Mutations in an antibody Fv modelled against an aspartyl/asparaginyl beta-hydroxylase domain

The target was an aspartyl/asparaginyl beta-hydroxylase domain-containing protein from Sphingomonadaceae, with the sequence: MPPFTAIAEGLDVAPALADLAAHPEYWISPNANALLEIPLLSGDYARELQADLPRLWALVDTALACAARAGDSGTLAYCRVGLIPPGAGIPPHFDGIDGVTVRRYQLALVSDPGVALTVGGETKCPNPGECWQIDVSQMHSVTNGSGADRITLLFDTRVV

Its site combined a hydrophobic patch, an exposed loop and several acidic residues, and was engaged by this starting Fv: VH: QVQLQQSGPELVKPGASVKISCKASGYSKTSNTTNWVKQRPGQGLEWIGRIKPHKDKTNYSEKFKGKATLTADKSSSTAYMHLSSLTSVDSAVYFCAREALDIKIFIKTVYWGQGTSVTVSS VL: DILLTQSPAILSVSPGERVSLSCRASQSVGGNLHWYQQRTNGSPRPLIKYYNMLESGIPSRFSGSGSGTDFTLNINSVESEDIADYFCQQSLKRQQTFGAGTKLELK

Structure prediction before any mutation:
């Protein structure tokens, strides 16, 4: 499987960002590691997020439709927004996702120059509105060398 | 930069009600969510509840259900807290607080009003 | 509700000393622990968000550390303007809670 498979580009992320800006209360720090997230399918606020973040959820639905057109027959199984502050990152690691039964996608919401997403030795700085399937069975890492937060919609699909 | 201006001090008798206002001014990308906090003299802070941008979407601390009612007027960027059936334990300073995000940095910060003193006297 | 226990209740210091203020949660809050300064008759002033993120305009002598249940606010060289009450607050649960505070005073 290639490190990156293009799913969509040029998606309009501004409405989703406006929803996030209106509801800063939903950011949590699950592990005290400088990383923040909004869990969209789980956690204390999952029910409220449907009503409070409707345009973010519309973007999720759009991205799922794009994945389906690219051959993904799975359904949404994991969904959250992740935030990596300037100077922070996720160190190199592997995940146990096979890329067939469970597929992982990232949709860039805020991604300024200096963001580096590395998968299997290939490095990208995705533009906002790009959605990529990434092969997390390969070594992957993220560093945010930009002056702004890196904000990414992360979601997985699962085939029964 | 956001500034939160609260209404002035209240001196009231037991059994009365008060309505405290909290008006946001100065533009920034702010949450419409307003939190309310109580502080009795020489004591810590107690969270009362919050009101969200979709009016009537409130969350209350159990201690303050039936005591506090939160409302908002989105046209004037003003949140209100109504306190009913006041007794001496309700004498405190009441703060509003509003969460905000910086442009291109979505990590929240909190802006606080100056506080409204409520004194319940016999 | 998540109980936050701050210690010590009162801390007497001289300018230039390094101080550490403790906040302990009754259950894990991950990194959802925030610190505030409050001067006499003042409003709470945010210092640290999400356990270790320094708020804009706060001097670098302030820092935060910890995780889960045990958190620390450090002031590496106390200045006279730092005399105030310090509170921790958790935001993991809808029912938000605050510690009772630590009063920092001059010797």
């Amino acid at each position: 499987m290639p490190p990156f498979t293009a799913i969509a580009e040029g998606l309009d992320v501004a409405p989703a960002l406006a929803d996030l800006a209106a509801h800063p209360e939903y950011w949590i720090s699950p592990n005290a590691n400088a990383l923040l997230e909004i869990p969209l399918l789980s956690g204390d606020y999952a029910r409220e997020l449907q009503a409070d973040l409707p345009r973010l959820w519309a973007l999720v639905d759009t991205a799922l439709a794009c994945a389906a057109r690219a051959g993904d027959s799975g359904t949404l199984a994991y969904c959250r927004v992740g935030l990596i502050p300037p100077g922070a990152g996720i160190p190199p690691h592997f995940d146990g996702i096979d890329g067939v039964t469970v597929r992982r996608y990232q949709l860039a919401l805020v991604s300024d120059p200096g963001v580096a997403l590395t998968v299997g030795g290939e490095t990208k700085c995705p533009n906002p509105g790009e959605c990529w399937q990434i092969d997390v069975s390969q070594m992957h890492s993220v560093t945010n060398g930009s002056g702004a937060d890196r904000i990414t919609l992360l979601f997985d699909t699962r085939v029964v | 930069q956001v500034q939160l201006q609260q209404s002035g001090p209240e001196l009231v008798k037991p059994g009365a009600s008060v309505k405290i206002s909290c008006k946001a001014s100065g533009y920034s990308k702010t949450s419409n969510t307003t939190n309310w906090v109580k502080q009795r003299p020489g004591q810590g802070l107690e969270w009362i509840g919050r009101i969200k941008p979709h009016k009537d979407k409130t969350n209350y601390s159990e201690k303050f259900k039936g005591k506090a009612t939160l409302t908002a007027d989105k046209s004037s960027s003003t949140a209100y807290m109504h306190l009913s059936s006041l007794t001496s334990v309700d004498s405190a300073v009441y703060f509003c607080a509003r969460e905000a995000l910086d442009i291109k940095i979505f990590i929240k910060t909190v802006y606080w009003g100056q506080g409204t003193s409520v004194t319940v006297s016999s | 509700d998540i109980l936050l226990t701050q210690s010590p209740a009162i801390l007497s210091v001289s300018p230039g000393e390094r101080v550490s203020l403790s906040c302990r949660a009754s259950q894990s809050v991950g990194g959802n622990l925030h610190w505030y300064q409050q001067r006499t008759n003042g409003s709470p002033r945010p210092l640290i968000k999400y356990y270790n993120m320094l708020e804009s305009g706060i001097p670098s002598r302030f820092s935060g550390s910890g995780s889960g249940t045990d958190f620390t606010l450090n002031i590496n060289s106390v200045e006279s303007e730092d005399i105030a009450d310090y509170f921790c607050q958790q935001s993991l649960k809808r029912q938000q809670t605050f510690g009772a505070g630590t009063k920092l005073e001059l010797k």

Heavy- and light-chain residues are prefixed H: and L:, target residues have no prefix, and numbering is sequential along each chain. CDR-H3 lay against L17, A21, V110 and I151, CDR-L1 and CDR-L2 followed the loop from W27 to A34, and CDR-H2 and CDR-L3 faced D44, E48 and D52. All structures and binding changes described here were computed, not measured.

Carrying L:Y50→N and L:Y51→V, the first mutant was predicted to bind far more weakly than the starting design, which remained the current lead. L:Y50 had rested against W27, I28 and L36, L:Y51 against A32, and both had hydrogen-bonded to the loop backbone. The smaller side chains may have left this surface uncovered, but the mutant could not be placed reliably on the target.

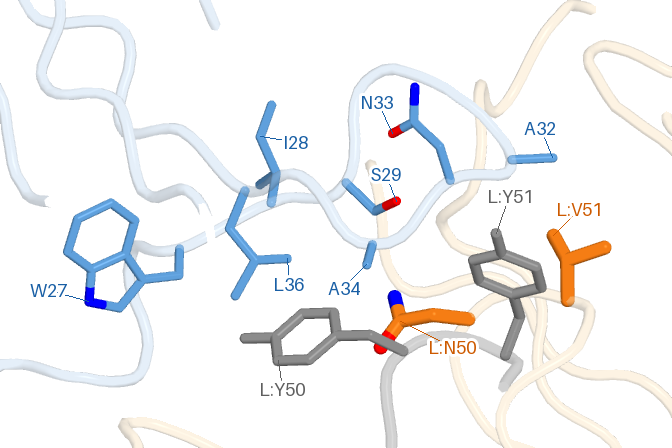
L:Y50→N and L:Y51→V near W27, I28, A32 and L36, with old side chains gray, new ones orange and target residues blue. These views use one predicted model apiece and draw its polar contacts as dashes; the discussion ignores those that don't recur across predictions.

As for L:K93→R, modelled binding was about the same as the current lead's, and the mutation was not kept. Either residue formed a salt bridge from CDR-L3 to D44, suggesting that the two positive side chains served equally well.

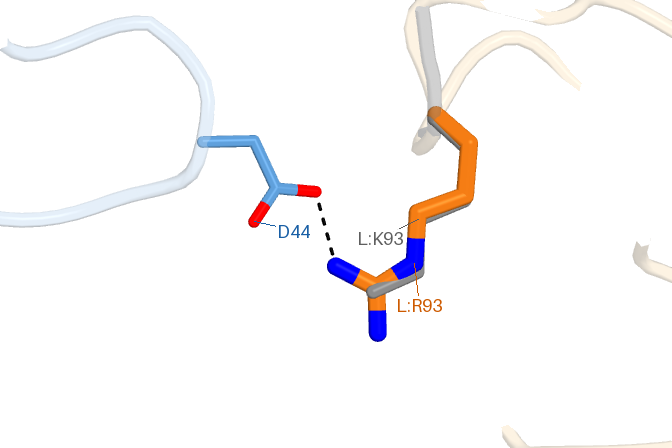
L:K93→R beside D44.

When H:K52→D was made, predicted binding fell sharply. The CDR-H2 lysine had hydrogen-bonded to Y26 and paired with the target's D52. No dependable complex emerged for the aspartate, which was probably repelled by this acidic surface.

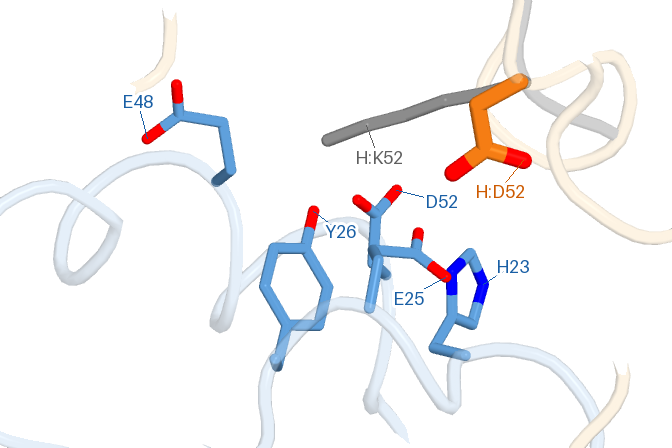
H:K52→D laid onto the earlier design's pose, near E25, Y26, E48 and D52.

Carrying H:I105→Y and H:F106→W in CDR-H3, the binder formed a stronger predicted interaction and became the current lead. H:I105 had only grazed D149, whereas tyrosine lay against both P86 and D149. Tryptophan kept the phenylalanine's contacts with L17, A21, V110 and I151 and its backbone hydrogen bond to W27, adding another to D149. Nearby, H:I107 exchanged L83 for W27. The larger rings may have covered the surface more fully, although neither mutation could be credited alone.

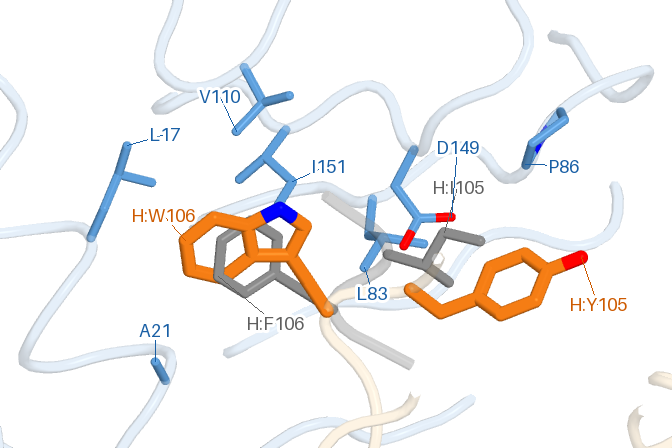
H:I105→Y and H:F106→W among L17, A21, P86, V110, D149 and I151.

With H:K57→R, the mutant was computed to bind more tightly and was carried forward. The CDR-H2 lysine, which by then paired with E48, gave way to an arginine that lay along E48 and formed a salt bridge with D52. Its longer reach and broad guanidinium group plausibly let it engage both acidic residues.

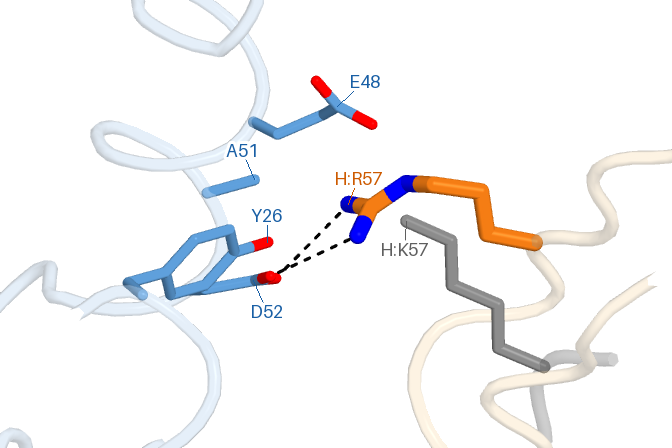
H:K57→R near Y26, E48, A51 and D52.

When H:Y105→S and L:Q95→P were introduced, predicted binding rose, and both were retained. The tyrosine now only brushed P86 and D149, and serine kept a light contact with D149, so the ring appeared dispensable. Neither residue at L:95 contacted the target consistently. Elsewhere, H:R50 gained a salt bridge to E25 and a hydrogen bond to Y26, and H:K52 bonded to H23. Contacts at the mutated positions did not explain the gain, which may have arisen from altered loop shape.

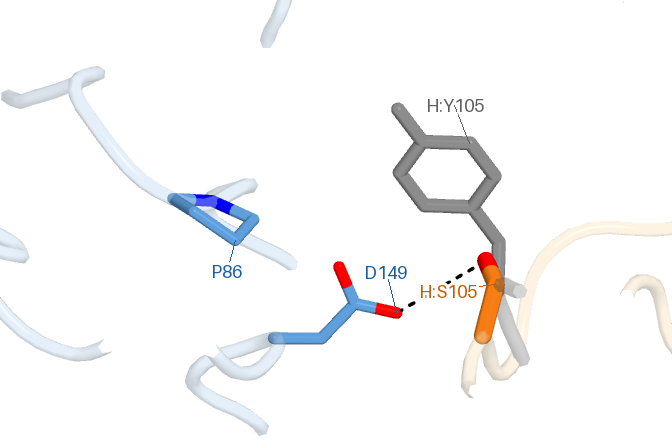
H:Y105→S beside P86 and D149.

Carrying L:G30→R and L:G31→T in CDR-L1, the binder had a far weaker modelled interaction than the current lead. Arginine leaned on P30, which glycine had scarcely reached. Threonine replaced the backbone-to-backbone bond between L:G31 and S29 with other hydrogen bonds to S29 and N31, and pressed against N31 and A32. However, H:R50 lost its links to E25 and Y26. Added bulk against the loop may have shifted the Fv at the heavy chain's expense.

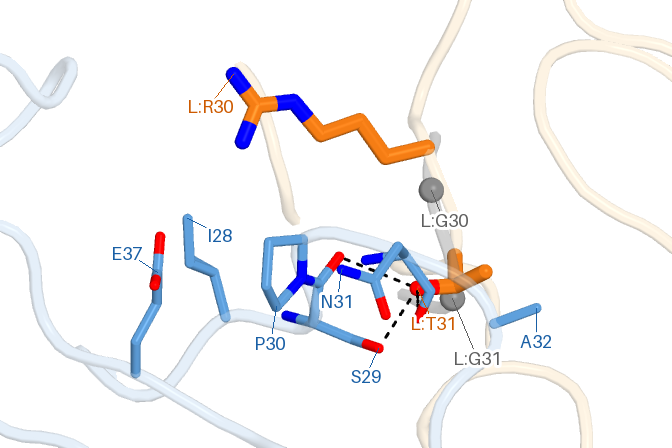
L:G30→R and L:G31→T along S29, P30, N31 and A32.

As for H:K108→D with L:G31→N, this mutant was predicted to bind much more loosely. The CDR-H3 lysine had lain against P24 and E25, and the glycine had bonded to the S29 backbone. Repulsion between aspartate and E25 and crowding by asparagine were both plausible, but the mutant's binding geometry was too uncertain to show either.

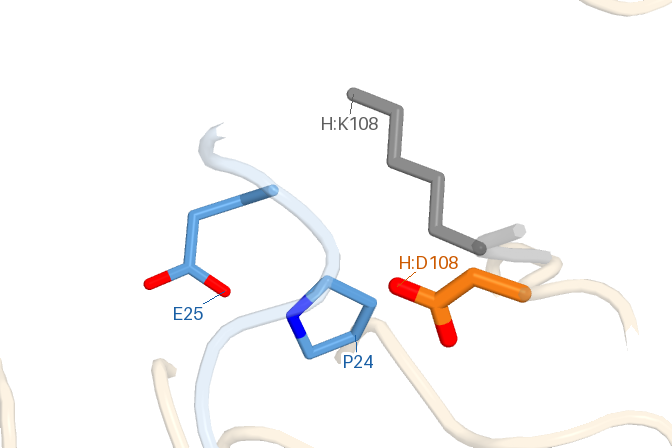
H:K108→D laid onto the earlier design's pose, beside P24 and E25.

When H:W106→N and L:N32→R were made together, computed binding dropped steeply. Tryptophan had covered the hydrophobic patch, while L:N32 had fitted against I28 and S29 and bonded to the S29 backbone. No reliable arrangement was found for the mutant. A small polar residue would be expected to suit the patch poorly, and arginine may have been too long for the loop, so either could have contributed.

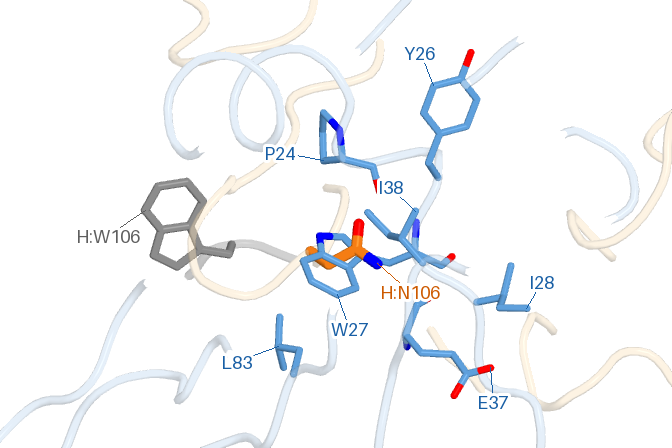
H:W106→N laid onto the earlier design's pose, with P24, Y26, W27, I28 and L83.

Carrying H:E99→P and L:Y51→A, the binder formed a stronger modelled interaction and became the current lead. The CDR-H3 glutamate had placed a negative charge close to E25, whereas proline rested directly against that residue. Alanine gave up the tyrosine's hydrogen bonds to the backbone of A32, N33 and A34 and only skimmed A32. Relief of charge repulsion may have outweighed this loss, although the mutations were not tested separately.

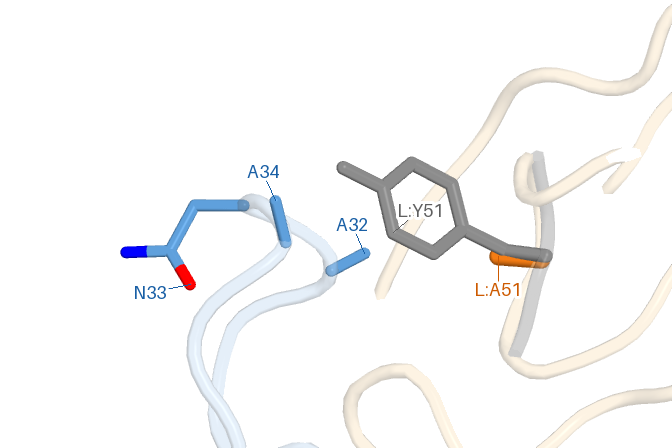
L:Y51→A beside A32, N33 and A34.

With H:W106→F and H:K108→R, predicted binding was essentially unchanged, and the current lead stood. Phenylalanine preserved both backbone hydrogen bonds and the contacts with L17, L20, A21 and I151, but no longer packed against V110 or D149. Arginine stayed on P24 and left E25. Conserving an aromatic ring and a positive charge appeared to be enough.

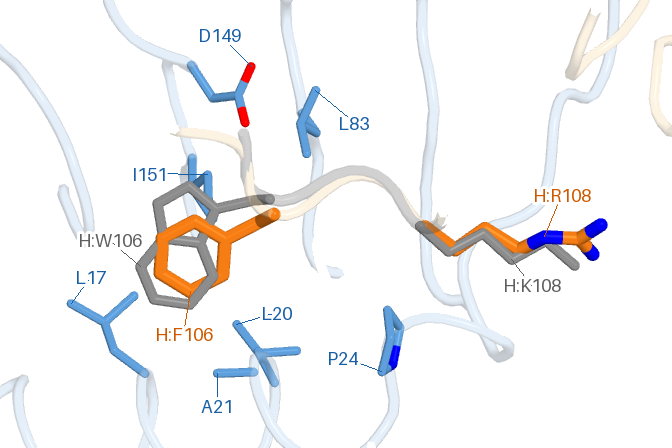
H:W106→F and H:K108→R near L17, L20, A21, P24 and I151.

When H:A100→W and H:W106→Y were introduced, computed binding stayed about level, and neither was kept. Tryptophan at H:100 merely grazed P24, as alanine had, so its bulk apparently found little to engage. Tyrosine at H:106 retained the backbone bonds and most of the hydrophobic contacts, again suggesting tolerance for different aromatic rings.

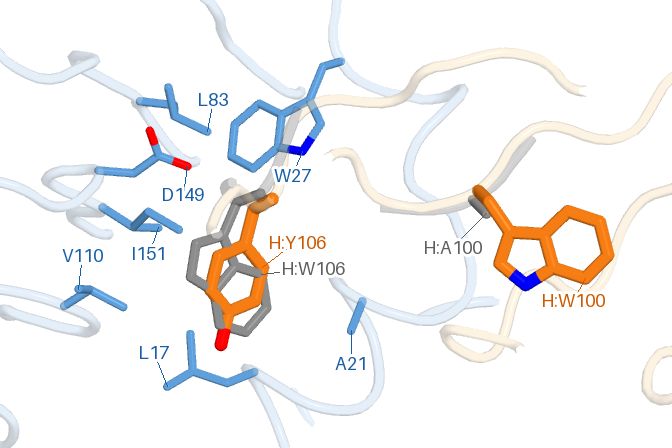
H:A100→W and H:W106→Y with L17, A21, W27, V110, D149 and I151.

Carrying L:G31→N alone, the binder formed a weaker predicted interaction than the current lead. Asparagine kept the glycine's backbone bond to S29, packed against that serine and bonded to the backbone of the target's N31. Meanwhile, L:N52 lost its hydrogen bond to A32, and L:M53 lost contact with L36. A side chain here seemed to gain local contacts at a cost to neighbouring CDR-L2.

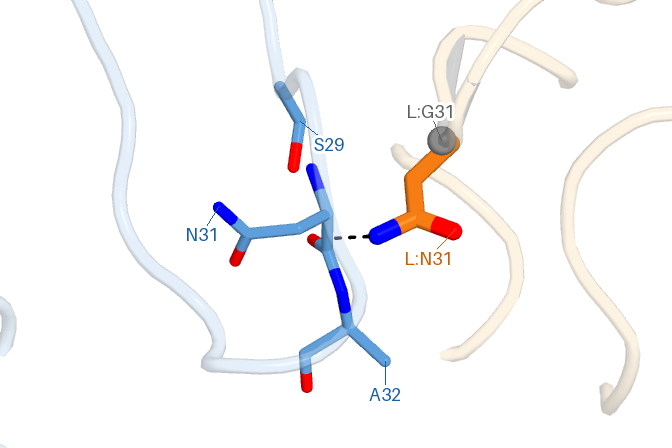
L:G31→N beside the target's S29, N31 and A32.

As for H:R57→K with L:G31→N, the mutant was predicted to bind far more loosely. The arginine's salt bridge with D52 was lost, and lysine made only glancing contact with A51. Asparagine added hydrogen bonds along the loop, but L:N52 again lost its bond to A32. The larger decline than with L:G31→N alone supported a preference for arginine at H:57.

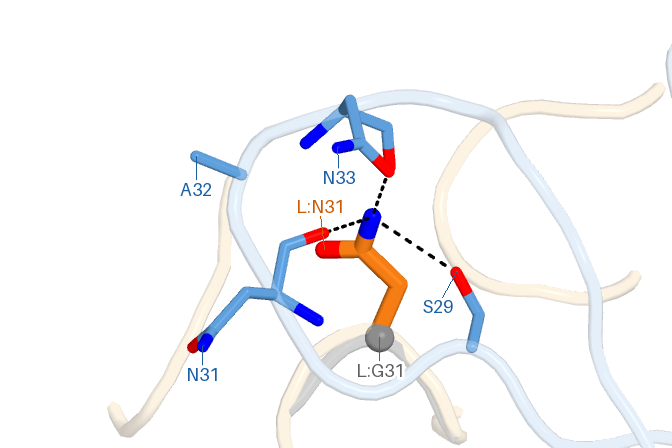
L:G31→N beside the target's S29, N31, A32 and N33.

The best design overall carried H:K57→R, H:E99→P, H:I105→S, H:F106→W, L:Y51→A and L:Q95→P. It had a confidently modelled interface and was predicted to bind far better than the starting Fv. Its sequence was: VH: QVQLQQSGPELVKPGASVKISCKASGYSKTSNTTNWVKQRPGQGLEWIGRIKPHKDRTNYSEKFKGKATLTADKSSSTAYMHLSSLTSVDSAVYFCARPALDIKSWIKTVYWGQGTSVTVSS VL: DILLTQSPAILSVSPGERVSLSCRASQSVGGNLHWYQQRTNGSPRPLIKYANMLESGIPSRFSGSGSGTDFTLNINSVESEDIADYFCQQSLKRPQTFGAGTKLELK

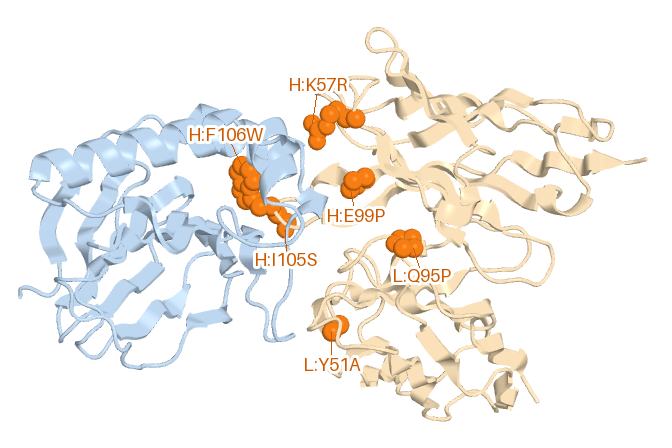
The final complex, with the target pale blue, the binder pale orange and side chains that differ from the start shown as orange spheres.

Taken together, the predictions favored an aromatic residue at H:106 on the patch formed by L17, L20, A21, V110 and I151, with hydrophobic H:L101 and H:I107 in support. Tryptophan, phenylalanine and tyrosine all appeared acceptable there, while serine sufficed at H:105. Opposite the acidic residues, they favored positive side chains: lysine at H:52, arginine at H:57, and either at L:93 and probably H:108. Acidic residues were disfavored at H:52 and, on the evidence of paired mutations only, at H:99 and H:108 near E25. Along the target loop, the favored design kept L:G31, L:N32 and L:Y50, although the latter two were changed only in pairs, and it did without the tyrosine at L:51. Larger residues at L:31 were best avoided, since predicted binding weakened even when they added hydrogen bonds.